# Redesigning a minibinder for a Flavobacteriaceae tetratricopeptide repeat protein

The target is a tetratricopeptide repeat protein from Flavobacteriaceae: MRGFFSNLFRRKIIMAMETVNKRNQGSQSITKHMDEEESLEWCASNAMTSGEFEEAVQRYLELAIKYPWNKGFYLSQVGAGYYYLTEFDKAIAYYLEAKQVGMHAAKMDDNVWEACETQYNNTQNKTDIKKYLEHFPEGSHAQKAQKLLNG

The starting design is a 65-residue minibinder: MDEIEELRKEKEKLLQKGLDISEEEKKNGPSSASSEEIVEILRAILAINYKLMEAIFKAIAALKK

Folding the sequences together gives this model.
Amino acid sequence: MRGFFSNLFRRKIIMAMETVNKRNQGSQSITKHMDEEESLEWCASNAMTSGEFEEAVQRYLELAIKYPWNKGFYLSQVGAGYYYLTEFDKAIAYYLEAKQVGMHAAKMDDNVWEACETQYNNTQNKTDIKKYLEHFPEGSHAQKAQKLLNG
Amino acid sequence: MDEIEELRKEKEKLLQKGLDISEEEKKNGPSSASSEEIVEILRAILAINYKLMEAIFKAIAALKK
């Protein structure tokens, strides 16, 4: 299995995040002007864009629990955090849970595909491609998935 | 990549503006005007964060092809 592609993938993400968000300075002192949901969301989104993916996951999970009217969106962000952590099975599970509670199905289709394809590129295990088809048999990437299974 | 760089620059400008106002509040005390402007800045930064997330996701997806 090639860890090279996974390491390059992570490095690209980290470099993109770090070159812009070197500092989340003063965030605690200025977020006190926001309501509780907005403040937590601001901190979560800053964690995500600064490459602090474990923190981002933690904060978006808290948001999903405390603010169920936005649960689908926050769960999709938990999935993205796990995607950037290269924990693709967890990413897929949260994307699917987000879809189940009303998050845009087309967006979750794309997100699940990205996780499955990346996992497949790392493992060369066709079960990662089959996983996409299990959940999106007529999804936007189903034709490509079938092609990869048959090659 | 131009979109990501433009968003990064805008975010940095807004964050610095919010920090400058916060420093003024330490000297002169907060006002309703300074509090409202900080909230607007933080909301603008939040919106930029989600635009950055979308742009980065697309860029990473493009790397695979």

All structures and binding outcomes here are computed predictions, not laboratory measurements.

## 1. E25Q, L42F and L63I

With E25Q, L42F and L63I, predicted affinity falls sharply from the starting design. The binder's Glu25 hydrogen-bonds to target His33 and its Leu63 touches target Lys12, but neither replacement keeps a steady contact. Phe42 meets the same target residues as Leu42 (Ile30, Thr31, Met34 and Trp42), yet loses the backbone hydrogen bond to Trp42. Any of these losses could matter.

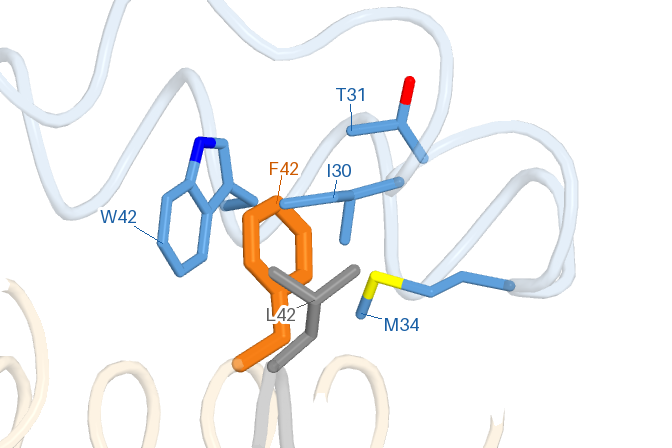
L42F beside target Ile30, Thr31, Met34 and Trp42, with the old side chain gray, the new one orange and target residues blue. Each close-up shows one of several predicted models, with close polar atoms joined by dashes; the discussion ignores those that don't recur across predictions.

## 2. L42F and F57T

Pairing L42F with F57T also underperforms the start badly in silico. Phe42 again loses the backbone bond, and binder Leu46 again parts from target Trp42, suggesting that the larger ring disturbs local packing. Further along the second helix, Thr57 trades phenylalanine's contacts with target Tyr83, Asn111 and Glu114 for a hydrogen bond to Tyr84.

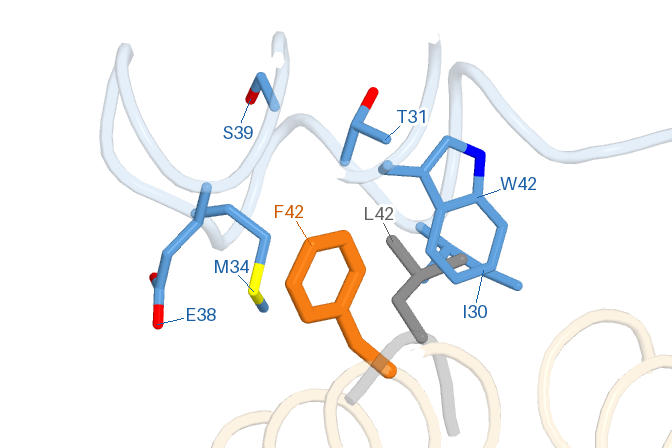
L42F with target Ile30, Thr31, Met34, Glu38, Ser39 and Trp42.

## 3. L42H, I45Q and L46H

The calculation strongly disfavors L42H, I45Q and L46H relative to the start. All three replace aliphatic side chains lying against target Trp42. His42 loses target Thr31 and the backbone bond, Gln45 only grazes Trp42, and His46 retains target Glu41 and Trp42. Polar groups are probably a poor cover for this largely nonpolar patch.

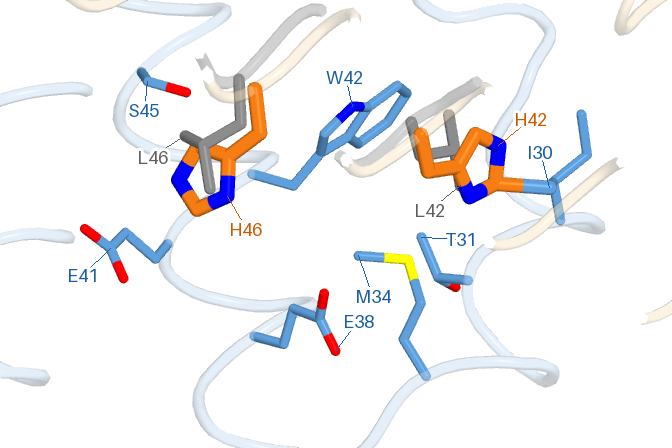
L42H and L46H near target Ile30, Met34, Glu41 and Trp42.

## 4. F57P, L63S and K64R

The variant carrying F57P, L63S and K64R is inferior to the start by the score, and the binder shifts position. Pro57 scarcely reaches target Tyr84, and Ser63 lets go of target Lys12. Arg64 keeps the salt bridge to target Glu114 but lacks lysine's hydrogen bonds, including those to Tyr83 and Thr118. Proline may also strain the helix, since it has no backbone NH to donate.

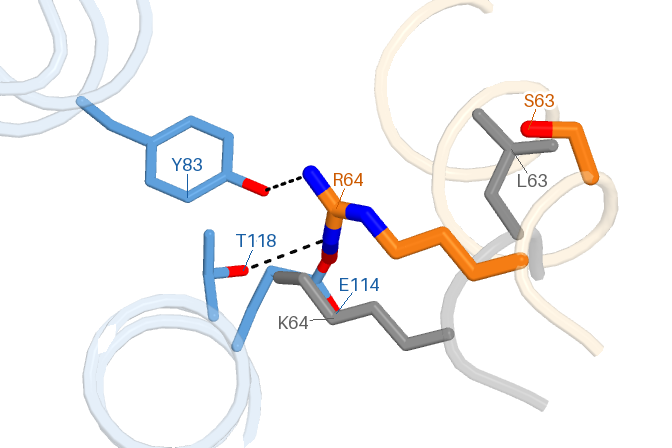
K64R and L63S with target Tyr83, Glu114 and Thr118, the old binder laid onto the new pose.

## 5. S22Y and F57E

Together, S22Y and F57E outperform the start in silico, making this the best design so far. On the first helix, Ser22 only brushes a target loop, whereas Tyr22 rests against its Ser29, Ile30 and His33. Glu57 gives up phenylalanine's packing for a salt bridge with target Lys107. Fuller loop coverage and charge pairing are both plausible gains, though the trial cannot separate them.

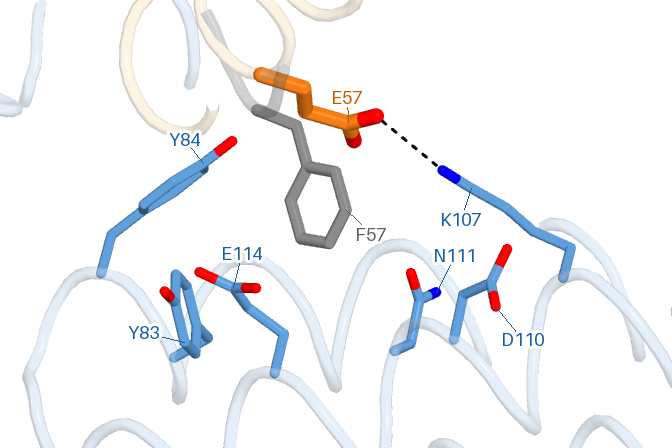
F57E among target Tyr83, Tyr84, Lys107, Asn111 and Glu114.

## 6. L15Q and Q16E

Predicted affinity falls when L15Q and Q16E are added to the trial 5 design. There, binder Leu15 lies against target Arg23 and Trp42, and Gln16 hydrogen-bonds to Arg23. Gln15 makes only glancing contacts, and Glu16 finds no steady partner despite its complementary charge. Binder Glu12 also loses its salt bridge to Arg23, so the first helix seems less well anchored.

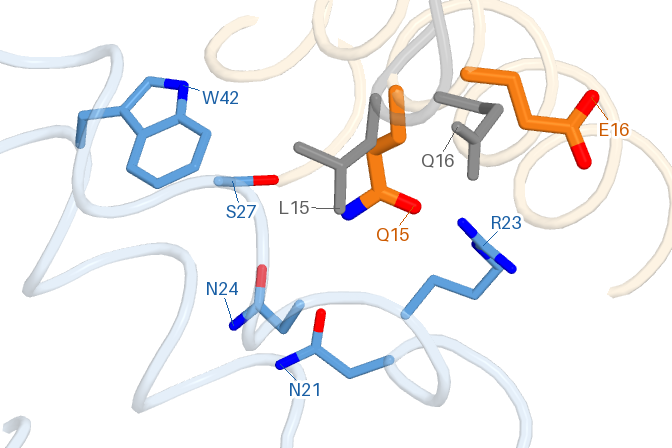
L15Q and Q16E near target Arg23, Asn24, Ser27 and Trp42.

## 7. R8W, L19T and E57P

R8W, L19T and E57P give a design far inferior by the score to the best so far, with an altered pose. Arg8's hydrogen bonds to the target backbone at Ala16 and Glu18 give way to faint contacts from Trp8. Thr19 touches target Arg23 where leucine touched Ser27. Pro57 removes the salt bridge to target Lys107 and again places a likely helix breaker in the second helix.

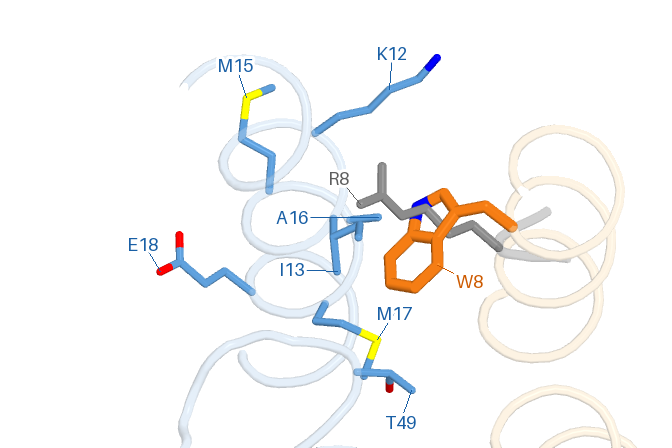
R8W with target Ala16, Glu18 and Thr49.

## 8. E54D, I60V and A61K

E54D, I60V and A61K leave predicted affinity about level, so the trial 5 design stays. Neither acid at binder position 54 has a steady target contact. Val60 touches target Phe9 in place of Ile13, exchanging one nonpolar neighbor for another. Lys61 reaches target Glu114, which alanine does not, without an evident net gain.

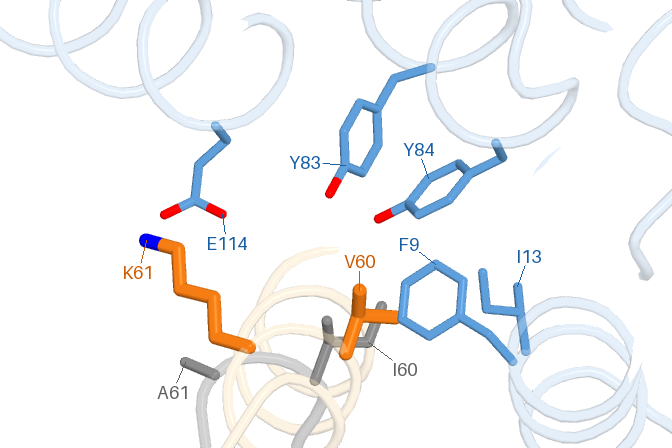
I60V and A61K near target Phe9, Ile13 and Glu114.

## 9. K11E, N49L and L63R

K11E, N49L and L63R are heavily disfavored by the calculation, which cannot place the binder reliably. In the best design so far, Asn49 hydrogen-bonds to target Ser45, Asn46 and Thr49, and Lys11 bonds to the latter two. Leucine's side chain cannot form such bonds, and glutamate replaces a donor with an acceptor. Disruption of this network is a likelier cause than losing Leu63's light touch on target Lys12.

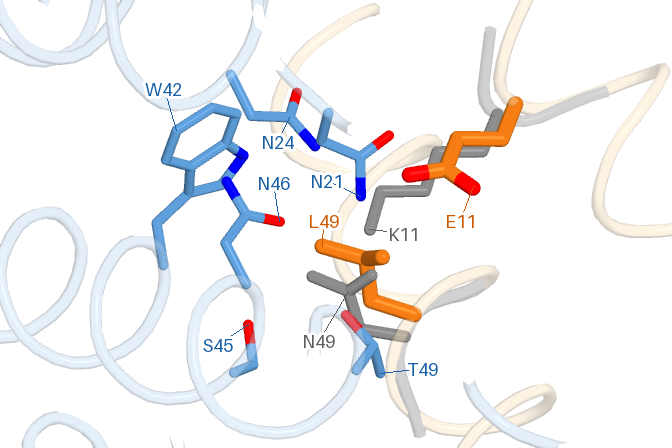
N49L and K11E near target Ser45, Asn46 and Thr49, the variant laid onto the earlier design's pose.

## 10. R8N and N49Y

Predicted affinity drops steeply with R8N and N49Y, and again no trustworthy pose emerges. Asn8 may be too short to reach the target backbone as arginine does. Tyrosine can hydrogen-bond, but its ring probably cannot fit where the compact Asn49 meets target Ser45, Asn46 and Thr49.

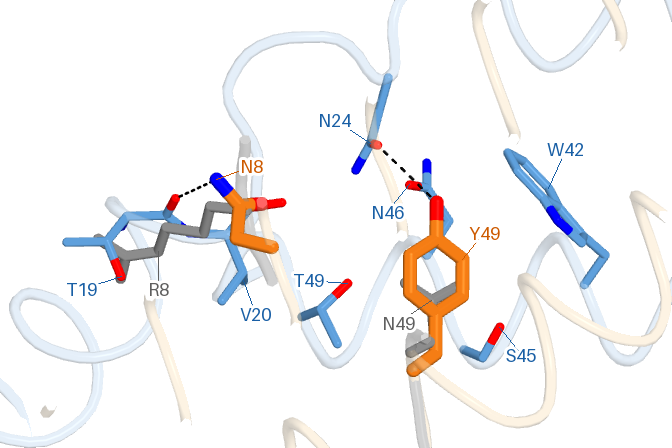
N49Y and R8N with target Val20, Ser45, Asn46 and Thr49.

## 11. K11Y and K64Y

The double change K11Y and K64Y greatly underperforms the best design so far in silico. Lys11 supplies hydrogen bonds to target Asn46 and Thr49, while Lys64 pairs with target Glu114 and bonds to Thr118. Both flexible cations become neutral rings, which may remove two anchors at once. The pose is too uncertain to assign new contacts.

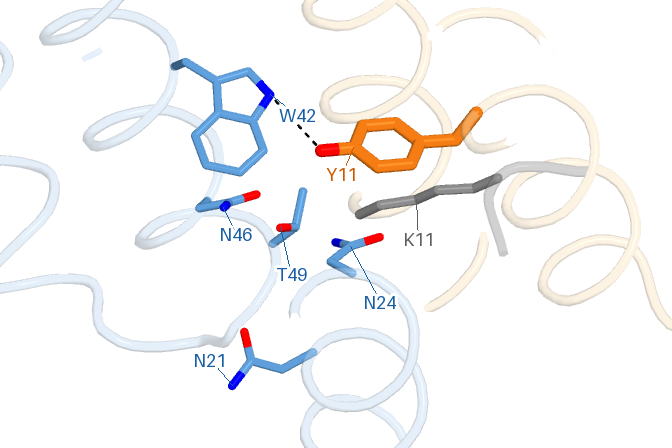
K11Y near target Trp42, Asn46 and Thr49.

## 12. G18A, S35A and A61K

The calculation favors G18A, S35A and A61K over the trial 5 design, and all three are carried forward. Ala35 sits more firmly than serine against target His33, and binder Glu25 gains a salt bridge to target Lys32. Ala18, like glycine, hardly meets target Ile30, though alanine generally stabilizes helices. Lys61 contacts target Glu114 but lies near the like-charged Lys107. Since A61K also appears in the level trial 8, the alanines may be responsible.

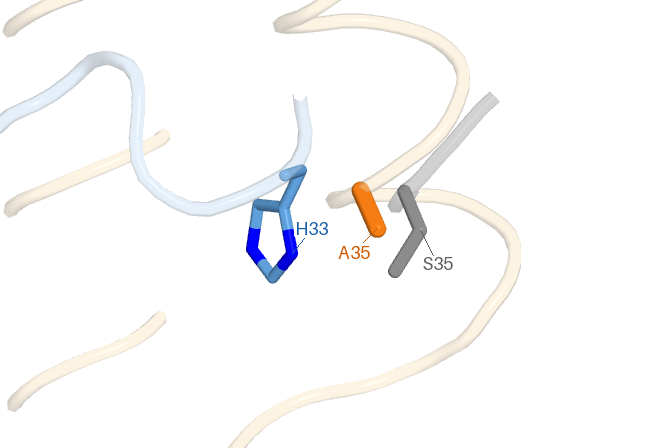
S35A beside target His33.

## 13. K11R and L46V

By the score, K11R with L46V roughly ties the trial 12 design, which is retained. Arg11 keeps the hydrogen bond to target Thr49, loses the one to Asn46, and gains a backbone bond to Ala16 and contact with Val20. Val46 meets target Glu41 and Trp42 just as leucine does. Preserving each side chain's chemical character may explain the tolerance.

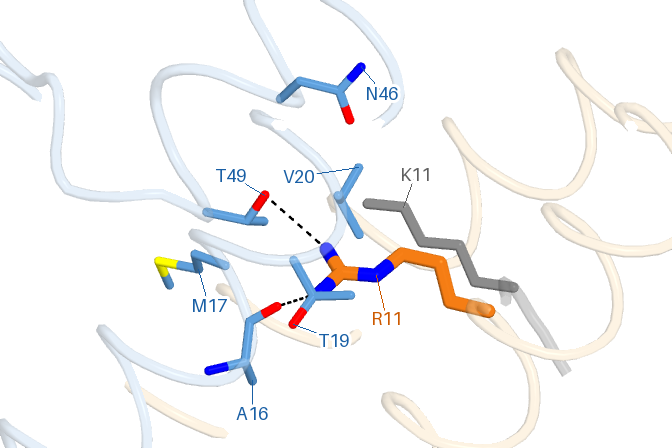
K11R with target Ala16, Val20, Asn46 and Thr49.

## 14. Y22W, L42R and L52Q

Y22W, L42R and L52Q cause a large fall in predicted affinity. Trp22 keeps target Ser29 but loses Ile30, and Gln52 has less contact than leucine with target Thr49. Arg42 gains a salt bridge to target Glu38 and a backbone bond to Lys32, while losing Thr31 and the bond to Trp42. The new polar interactions apparently cannot repay the lost packing.

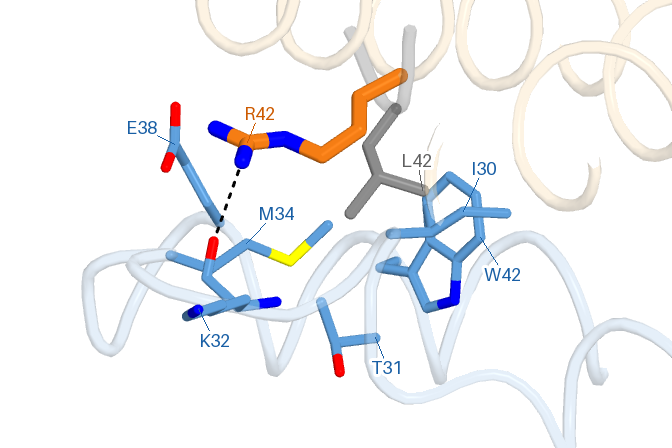
L42R among target Ile30, Lys32, Met34, Glu38 and Trp42.

## 15. R8Y, E23A and I38L

R8Y, E23A and I38L prove superior by the score, producing a new best design so far in a shifted pose. Arg8 has only slight contact with target Glu18 by this stage, whereas Tyr8 lies against target Arg10 and Ile13 and hydrogen-bonds to the Thr49 backbone. Binder Lys9 and Glu12 now meet target Phe9. Leu38 improves contact with target His33, while position 23 still has no steady partner. Tyrosine's ring and hydroxyl together may suit this site, since tryptophan makes no such bond in trial 7, but its contribution is not isolated.

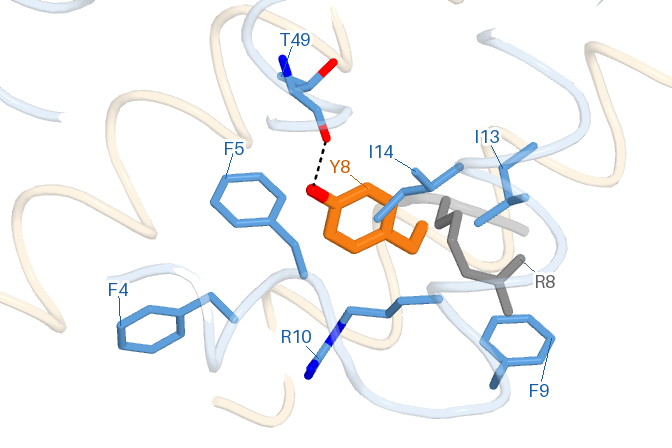
R8Y with target Phe9, Arg10, Ile13 and Thr49.

## 16. K26E, V39R and I60V

Adding K26E, V39R and I60V makes little difference in silico, and they are not kept. Glu26 gains a salt bridge to target Lys32, and Arg39 maintains valine's contact with His33. The smaller Val60 keeps target Met1 but loses Phe4 and Tyr84. Gains and losses may cancel.

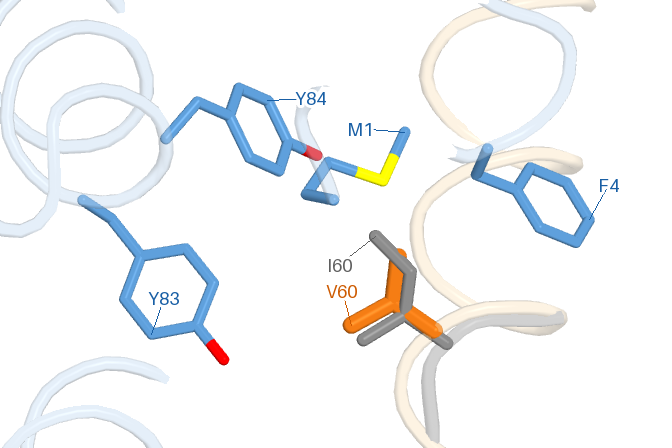
I60V near target Met1, Phe4 and Tyr84.

## What the target wants

The best design overall comes from trial 15 and carries R8Y, G18A, S22Y, E23A, S35A, I38L, F57E and A61K. It far outperforms the start in silico, with a confidently predicted interface.

Its sequence is: MDEIEELYKEKEKLLQKALDIYAEEKKNGPSSASAEELVEILRAILAINYKLMEAIEKAIKALKK

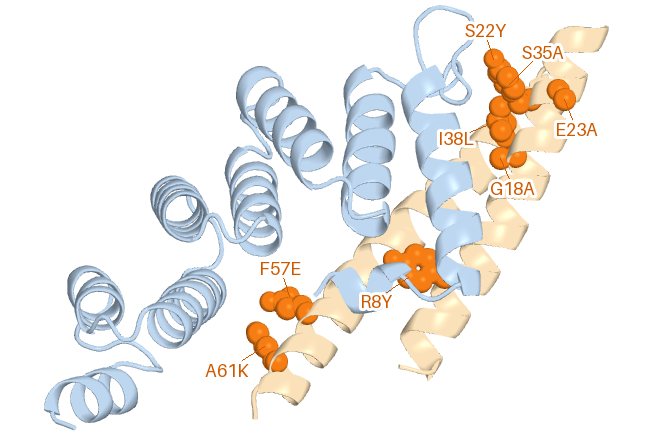
The final complex, with the target pale blue, the binder pale orange and side chains that differ from the start as orange spheres.

Because changes come in groups, these preferences are inferences. At the center, the predictions favor aliphatic side chains at binder positions 42, 45 and 46 around target Trp42, with leucine at 42 and leucine or valine at 46. Beside them, they favor the compact Asn49, bonding to target Ser45, Asn46 and Thr49, and lysine or arginine at binder position 11. Binder Tyr50 and Met53, never varied, extend this interface.

Toward the edges, the predictions favor binder Tyr22, Glu25, Ala35 and Leu38 against the target loop from Gln28 to His33, and binder Tyr8 and Leu15 against the helix bearing target Ile13. Binder Glu57 and Lys64 complement target Lys107 and Glu114 respectively, while position 60 accepts isoleucine or valine.

The calculations argue against aromatic or charged replacements for binder Leu42, polar residues around target Trp42, proline at binder position 57, and changes that dismantle the hydrogen bonds of binder positions 11 and 49.